# Varying an antibody Fv against a Thermoproteaceae redox protein

A protein surface that mixes charged and nonpolar side chains sets a binder two tasks. It must cover oily groups closely, and it must compensate any charge that it takes out of water. The site here is such a surface, largely helical, on a predicted redox protein and regulator of disulfide bond formation from Thermoproteaceae.

Target sequence: MEVYKTIKISGAHCLSPIELKRAIDEVPVGGILEVLTNDACARDDIPAWCRFTKNQLLSFEEVGDGWMRFLIRRTR

Starting antibody Fv: VH: EVQLVESGAEVKKPGSSVKVSCKASGYTFSSSIIHWVRQAPGQGLEWMGGILTIFDIIYYAQKFQGRVTITADESTSTAYMELSSLRSEDTAVYYCARSHWSRHPAMGVWGQGTTVTVSS VL: QSALTQPASVSGSLGQSVTISCTGTSSDVGGGYGFSWYQQHPGKAPNLMIYEDKRPSGVSNRFSGSKSGNTASLTISGLQAEDEADYYCSSETDTPQQVFGGGTKLTVL

Predicted starting complex, target first:
């Protein structure tokens, strides 16, 4: 899958859904946003955000040292 | 301690409207979905809708679309539900309930309920 | 979408176990969004007992939840008189839409 844009979010505070919206708005419809983060809230927050905004969560993986990788397709 | 406190009981005429408030304390209001659930006498629970307070995203059950309005005021940590064109069948207890917006949508905190009676 | 189906009533004797079932009719009911169980005593607000297979803090370990396919089960072991109540299952269908089952009245004999 070809990633259009990657963002990296580090920190121990919960992810801002506004930050995700800002990032996904830069991705064309059908394009893929990659999110790399060690924010523990993201495990629940990113899938929930995708459900509420109707963007497609393509994959999730743990990539070591508390880091996670999400691939999100913009559908709207 | 997380609490939801609802406004007091209401007696209404058919065709009028009722607005119930739900004041939250003990948690971050912006992390919440505030749900509205009603229960007619002797009947089961019925989900009416909810508000995801962080974005003011509002959802309505199909049955109530067009008659219910849900709002929130973050500055007072209060959610509101207004039901219009009241009928006798709208006589019920109206609950607000809270779930976290991103973690299991289980309603872990409930208001005490507001009794709305619609009588001619 | 589809209603959740619960038996109208179940009964059990003190100290015994009962299981209350809740069946959905579509993949929306089981599509990654778990079932929840609420207990309601007369005149009181519902109280969350189980979400998926987890108990909230303060809920007795006599309550457990499980799921198989589109059917969730609430099991109450060591029945006590205070367990006599109405029990509702709930599921998230199309986010954030919620649906409740019709409720099950538990009588403790």

None of these binders has been made or tested, and all structures and outcomes are computed. Numbering runs sequentially along each chain and follows no antibody scheme. Each step alters the working design, the best so far, and its replacements are kept only if they improve on it.

## Step 1: light D94S

Light D94S trades an acid in CDR-L3 for a small hydroxyl. The starting Fv cannot be placed reliably on the target, so its contacts are unknown. Carrying this replacement, the binder is predicted to attach about as firmly. The serine finds no consistent partner, and the aspartate stays.

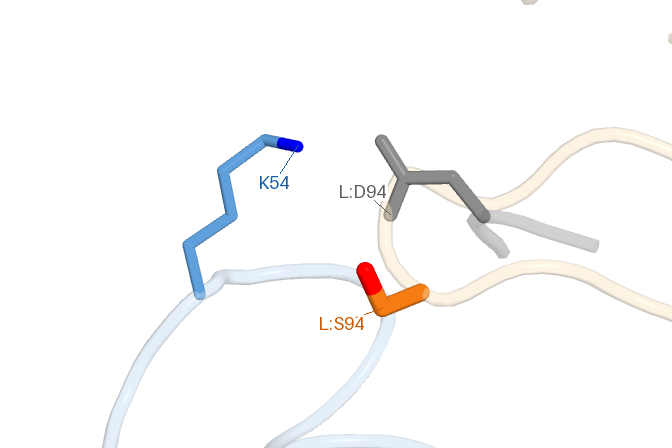
Light D94S and target K54, with the old side chain gray, the new one orange and the target blue. These views use one predicted model apiece and draw its polar contacts as dashes; some don't hold up in repeat predictions, and the text doesn't count them.

## Step 2: light Y33E

Light Y33E turns a CDR-L1 aromatic, its partners unknown, into an acid. The modelled association seems to hold. The binder's placement remains uncertain, leaving nothing to interpret, and the tyrosine is retained.

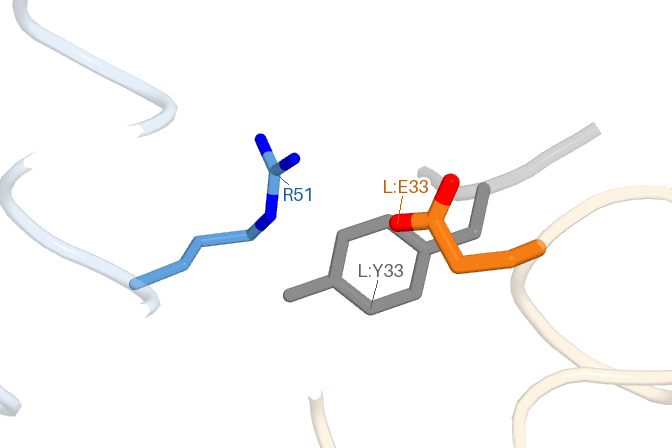
Light Y33E with target R51.

## Step 3: heavy I33V + light T95N

Still without known contacts, heavy I33 in CDR-H1 shrinks to valine and light T95 in CDR-L3 becomes asparagine. Relative to the working design, the pair leaves the predicted association about the same. Heavy V33 grazes target F52 and light N95 hydrogen-bonds to target K54, but with no overall gain, neither is kept.

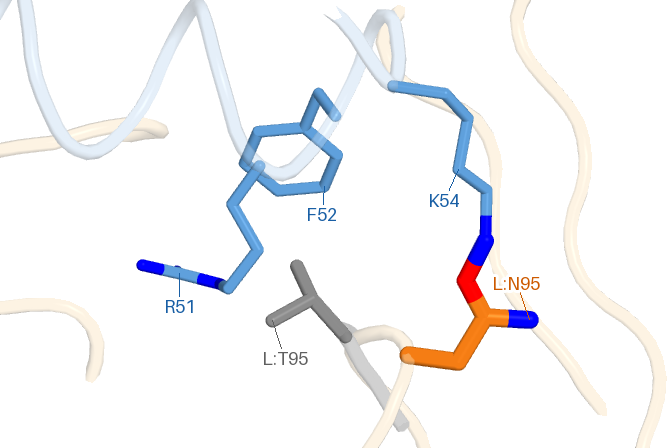
Light T95N with target R51, F52 and K54.

## Step 4: heavy Y59R + heavy S102Y

These replacements put a positive charge in CDR-H2 and a ring in CDR-H3, at positions with no established contacts. The binder bearing them is predicted to underperform the working design. No dependable structure explains why, and both are dropped.

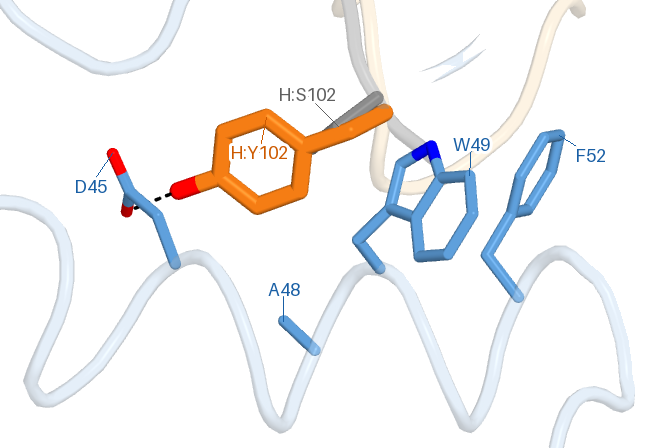
Heavy S102Y with target D45, A48, W49 and F52, the old binder overlaid on the new pose.

## Step 5: heavy I33F + light E92Q

Heavy I33 grows into an aromatic while light E92 in CDR-L3 loses its charge. Neither has known partners. Assessed computationally, this binder falls behind the working design. Its placement is too uncertain to suggest a cause, and the starting sequence stands.

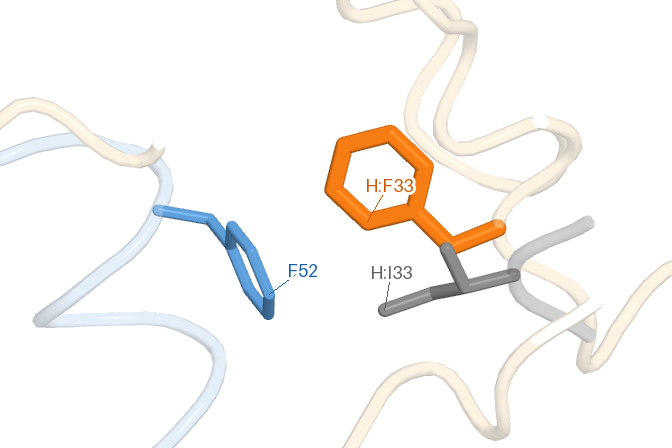
Heavy I33F with target F52.

## Step 6: heavy F55L + heavy I57L

Two nonpolar CDR-H2 residues with unresolved contacts both become leucine. Carrying them, the binder is expected to attach more firmly, and it becomes the working design.

The Fv now has a defined position, with heavy L55 against target P17, I18 and K21, and heavy L57 against target T53. Both positions remain nonpolar, so shape probably matters, though neither replacement can be credited alone.

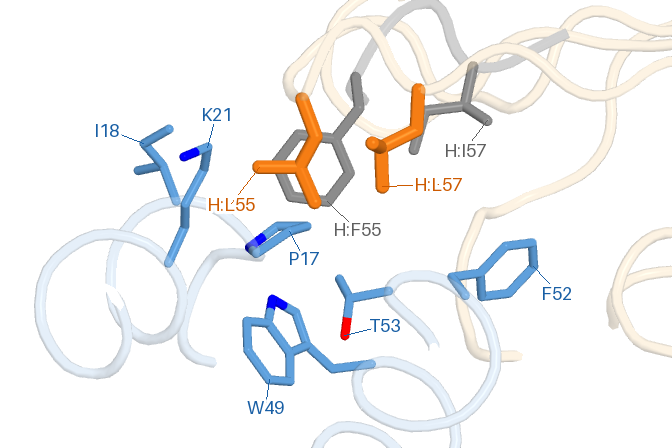
Heavy F55L + heavy I57L with target P17, I18, K21, W49, F52 and T53.

## Step 7: heavy S102H + light D94A

Histidine replaces heavy S102, which touches and hydrogen-bonds to target D45. Alanine replaces light D94, which forms a salt bridge with target K54. With this pair, the predicted association deteriorates.

The histidine keeps the hydrogen bond and also reaches target D44 and A48, but the salt bridge disappears. Lost charge pairing or added bulk could be responsible, and both replacements are discarded.

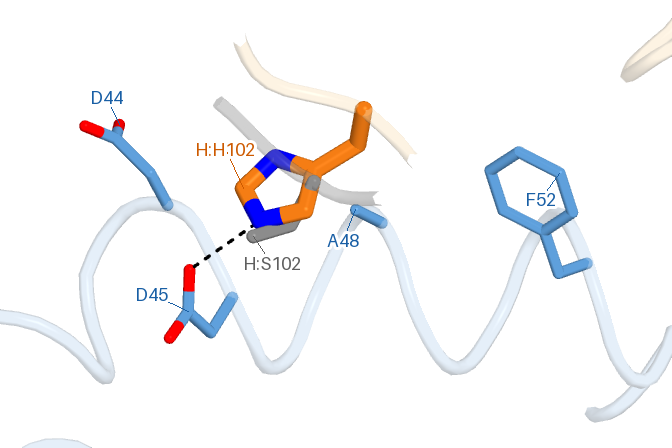
Heavy S102H with target D44, D45, A48 and F52.

## Step 8: heavy L55I + light Y33F

Heavy L55, lying on target P17, I18 and K21, becomes its isomer. Light Y33, lying on target R51, loses its hydroxyl. Relative to the working design, this weakens the computed association.

Both residues keep their partners, while target F52 exchanges its contact with heavy L52 for one with heavy L57. Subtle repacking may contribute, but the contacts offer no clear explanation. Neither replacement is kept.

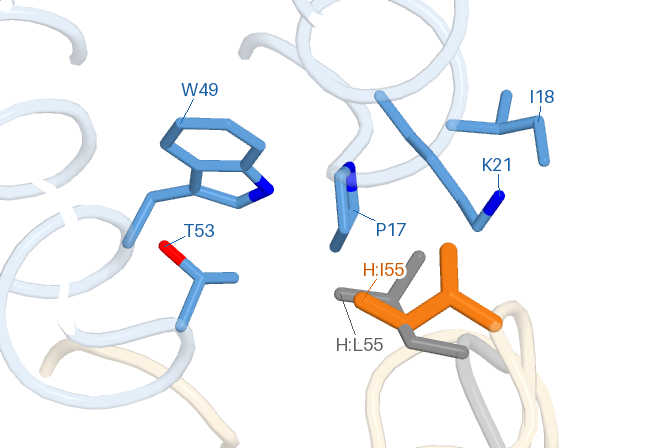
Heavy L55I with target P17, I18, K21, W49 and T53.

## Step 9: heavy L57G

Heavy L57G removes the side chain resting on target T53. The binder bearing it is predicted to outperform the working design and takes its place.

Glycine makes no lasting contact, but other residues adjust. Heavy L55 leaves target I18 and K21 and meets target F52, as does heavy W101. Heavy S102 reaches target D44, while heavy Y59 loses a hydrogen bond to the target F52 backbone. Less bulk or greater backbone freedom plausibly lets the loops settle around that ring.

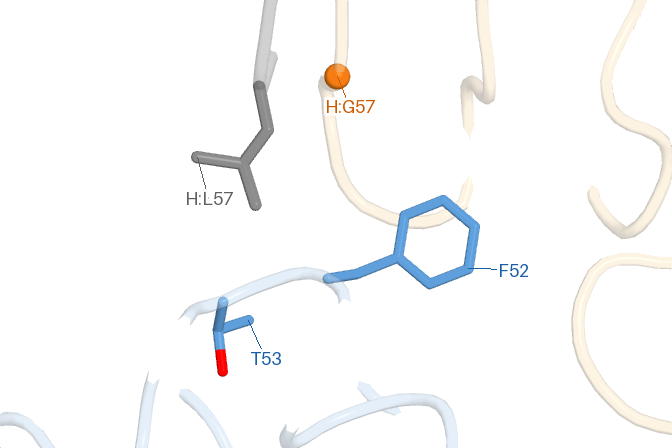
Heavy L57G with target F52 and T53.

## Step 10: heavy Y59I + light T95W

Isoleucine replaces heavy Y59, which touches target F52. Tryptophan replaces light T95, which lies against target R51 and F52 and makes a backbone hydrogen bond to target K54. Assessed in the model, the binder falls far below the working design.

The Fv shifts. Heavy I59 touches target R51 and F52, and light W95 meets target A48, with a backbone hydrogen bond to target R51. Heavy S102 loses its packing on target D44 and D45. The large indole may force this movement, though its effect is not isolated. The pair is dropped.

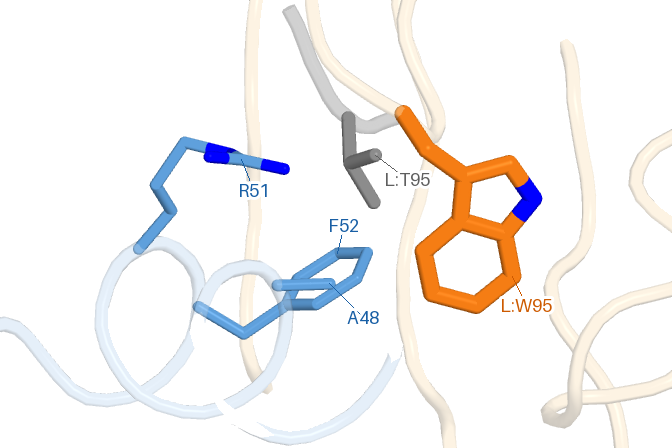
Light T95W with target A48, R51 and F52, the old binder overlaid on the new pose.

## Step 11: heavy S102G + light G31M

Heavy S102 gives up the side chain that sits by target D44 and D45, where it hydrogen-bonds to the latter. Light G31, just brushing target R51, becomes methionine. Carrying both, the binder is predicted to attach far less firmly.

The glycine only skims target D45 and A48, the methionine finds no stable partner, and heavy R103 moves from target D44 to target C14 and C41. Losing the serine's hold is one plausible cause. Neither replacement survives.

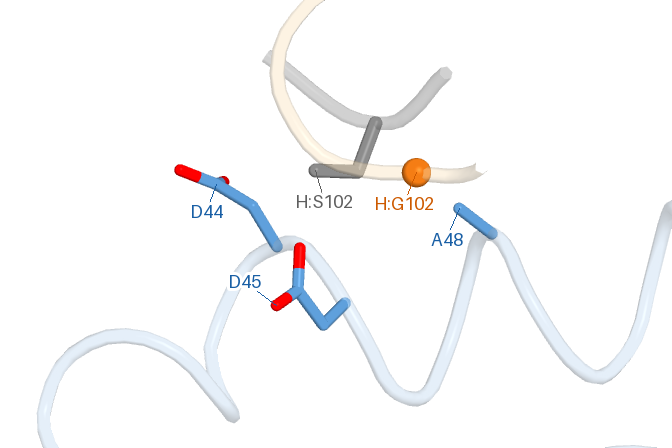
Heavy S102G with target D44, D45 and A48.

## Step 12: light D94W

Light D94W puts a large aromatic in place of the acid paired with target K54. The modelled association deteriorates sharply, so the aspartate stays.

Tryptophan only grazes target R51, and packing is lost elsewhere, including heavy L55 on target F52. New salt bridges, from heavy R103 to target D45 and light E92 to target R51, do not compensate. Since serine was tolerated in the starting design, the cost may come from bulk, or from a charge pair that matters only once the Fv is seated.

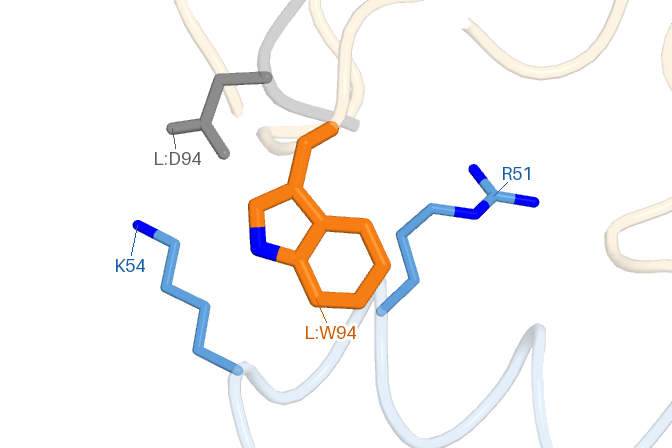
Light D94W with target R51 and K54.

## Step 13: heavy I33K + light G31W

Lysine replaces heavy I33, which rests on target F52, and tryptophan replaces light G31 at the fringe of target R51. Relative to the working design, the pair greatly weakens the predicted association.

The binder can no longer be placed reliably. A charge buried against the ring or crowding in CDR-L1 could account for this, and both replacements are rejected.

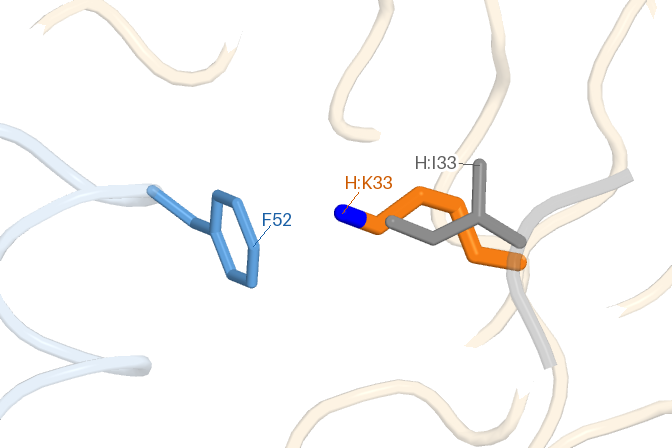
Heavy I33K with target F52.

## Step 14: heavy I33V + heavy R103K

Heavy I33, on target F52, and heavy R103, on target D44, each become a smaller relative. The binder bearing them is predicted to outperform the working design, and both are carried forward.

Each keeps its partner, so the contacts do not explain the gain. Valine also appeared in the neutral pair of step 3, but neither step isolates it.

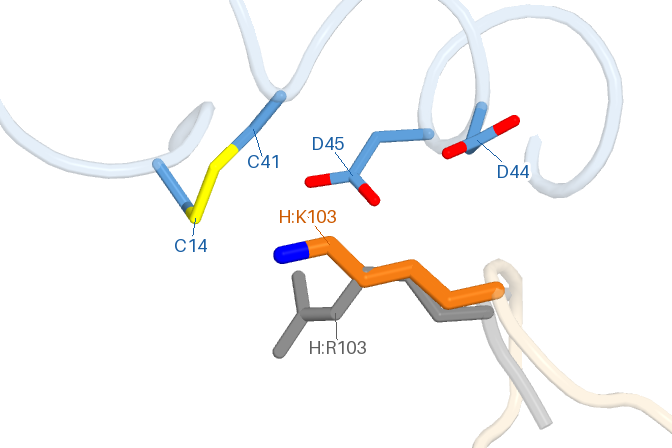
Heavy R103K with target C14, C41, D44 and D45.

## Step 15: heavy I54D

Heavy I54D places an acid where a CDR-H2 isoleucine covers target P17. Assessed computationally, the binder trails the working design by a wide margin.

Aspartate still touches the proline, while heavy L55 loses target F52. Proline's nonpolar ring offers a carboxylate no partner, so shedding water there is probably costly. Isoleucine remains.

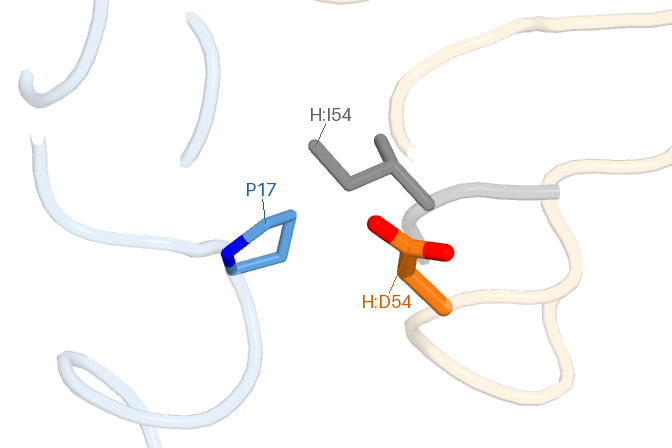
Heavy I54D with target P17.

## Step 16: heavy S102R

Heavy S102R brings a positive charge to the position that touches target D44 and hydrogen-bonds to target D45. Carrying it, the binder is expected to attach much less firmly.

Arginine does form a salt bridge with target D45, but heavy W101 loses that residue, and both heavy 102 and heavy K103 lose target D44. The long side chain likely disrupts a close fit, and serine is retained.

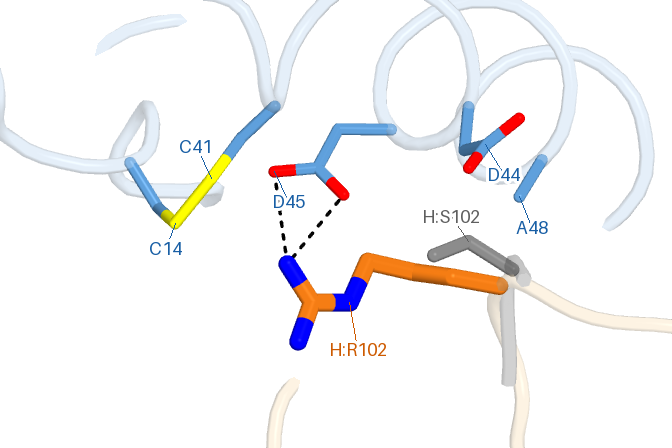
Heavy S102R with target C14, C41, D44, D45 and A48.

## Step 17: heavy V33L + heavy K103T

Heavy V33, on target F52, grows to leucine, and heavy K103, on target D44, becomes an uncharged threonine. The predicted association seems to hold.

Both contacts persist, suggesting that heavy 103 need not be charged, unless the two effects cancel. The working design is unchanged.

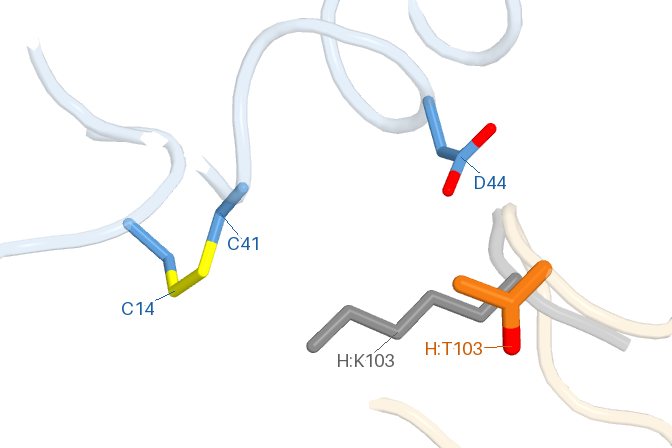
Heavy K103T with target C14, C41 and D44.

## The resulting design

The best design is that of step 14, which differs from the start by heavy I33V + F55L + I57G + R103K. It is predicted to bind far better than the start, with moderate confidence in the modelled interface.

Final Fv: VH: EVQLVESGAEVKKPGSSVKVSCKASGYTFSSSVIHWVRQAPGQGLEWMGGILTILDGIYYAQKFQGRVTITADESTSTAYMELSSLRSEDTAVYYCARSHWSKHPAMGVWGQGTTVTVSS VL: QSALTQPASVSGSLGQSVTISCTGTSSDVGGGYGFSWYQQHPGKAPNLMIYEDKRPSGVSNRFSGSKSGNTASLTISGLQAEDEADYYCSSETDTPQQVFGGGTKLTVL

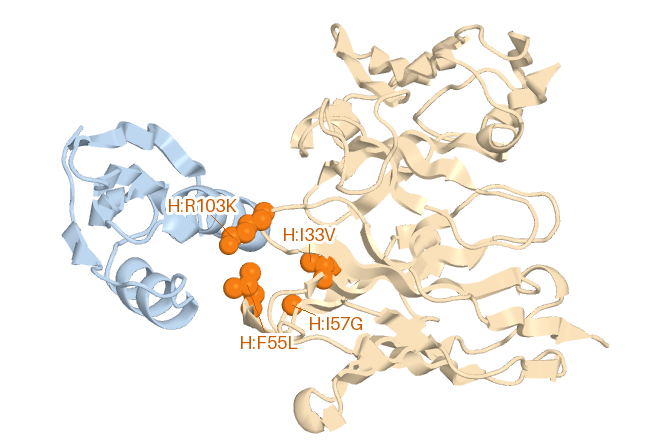
The final complex, target pale blue and binder pale orange, with side chains that differ from the start as orange spheres.

## What this target wants

The predictions favor a largely nonpolar enclosure for target F52, built from heavy V33, L52, L55, Y59 and W101 with light T95 and P96. Heavy W101 also spans target D45, A48 and W49, while heavy I54 and L55 cover target P17. Aliphatic side chains suit heavy 33, 54 and 55, and glycine is preferred to leucine at heavy 57.

Around this core, they favor a small hydrogen-bonding serine at heavy 102 for target D45, an acid at light 94 for target K54, and light Y33 against target R51. Heavy 103, beside target D44, appears more tolerant.

They argue against an acid at heavy 54, arginine at heavy 102 and tryptophan at light 94. Paired replacements also cast doubt on charge or a ring at heavy 33 and on bulk at light 31 or 95. In these models, a new salt bridge does not make up for disturbed packing around it.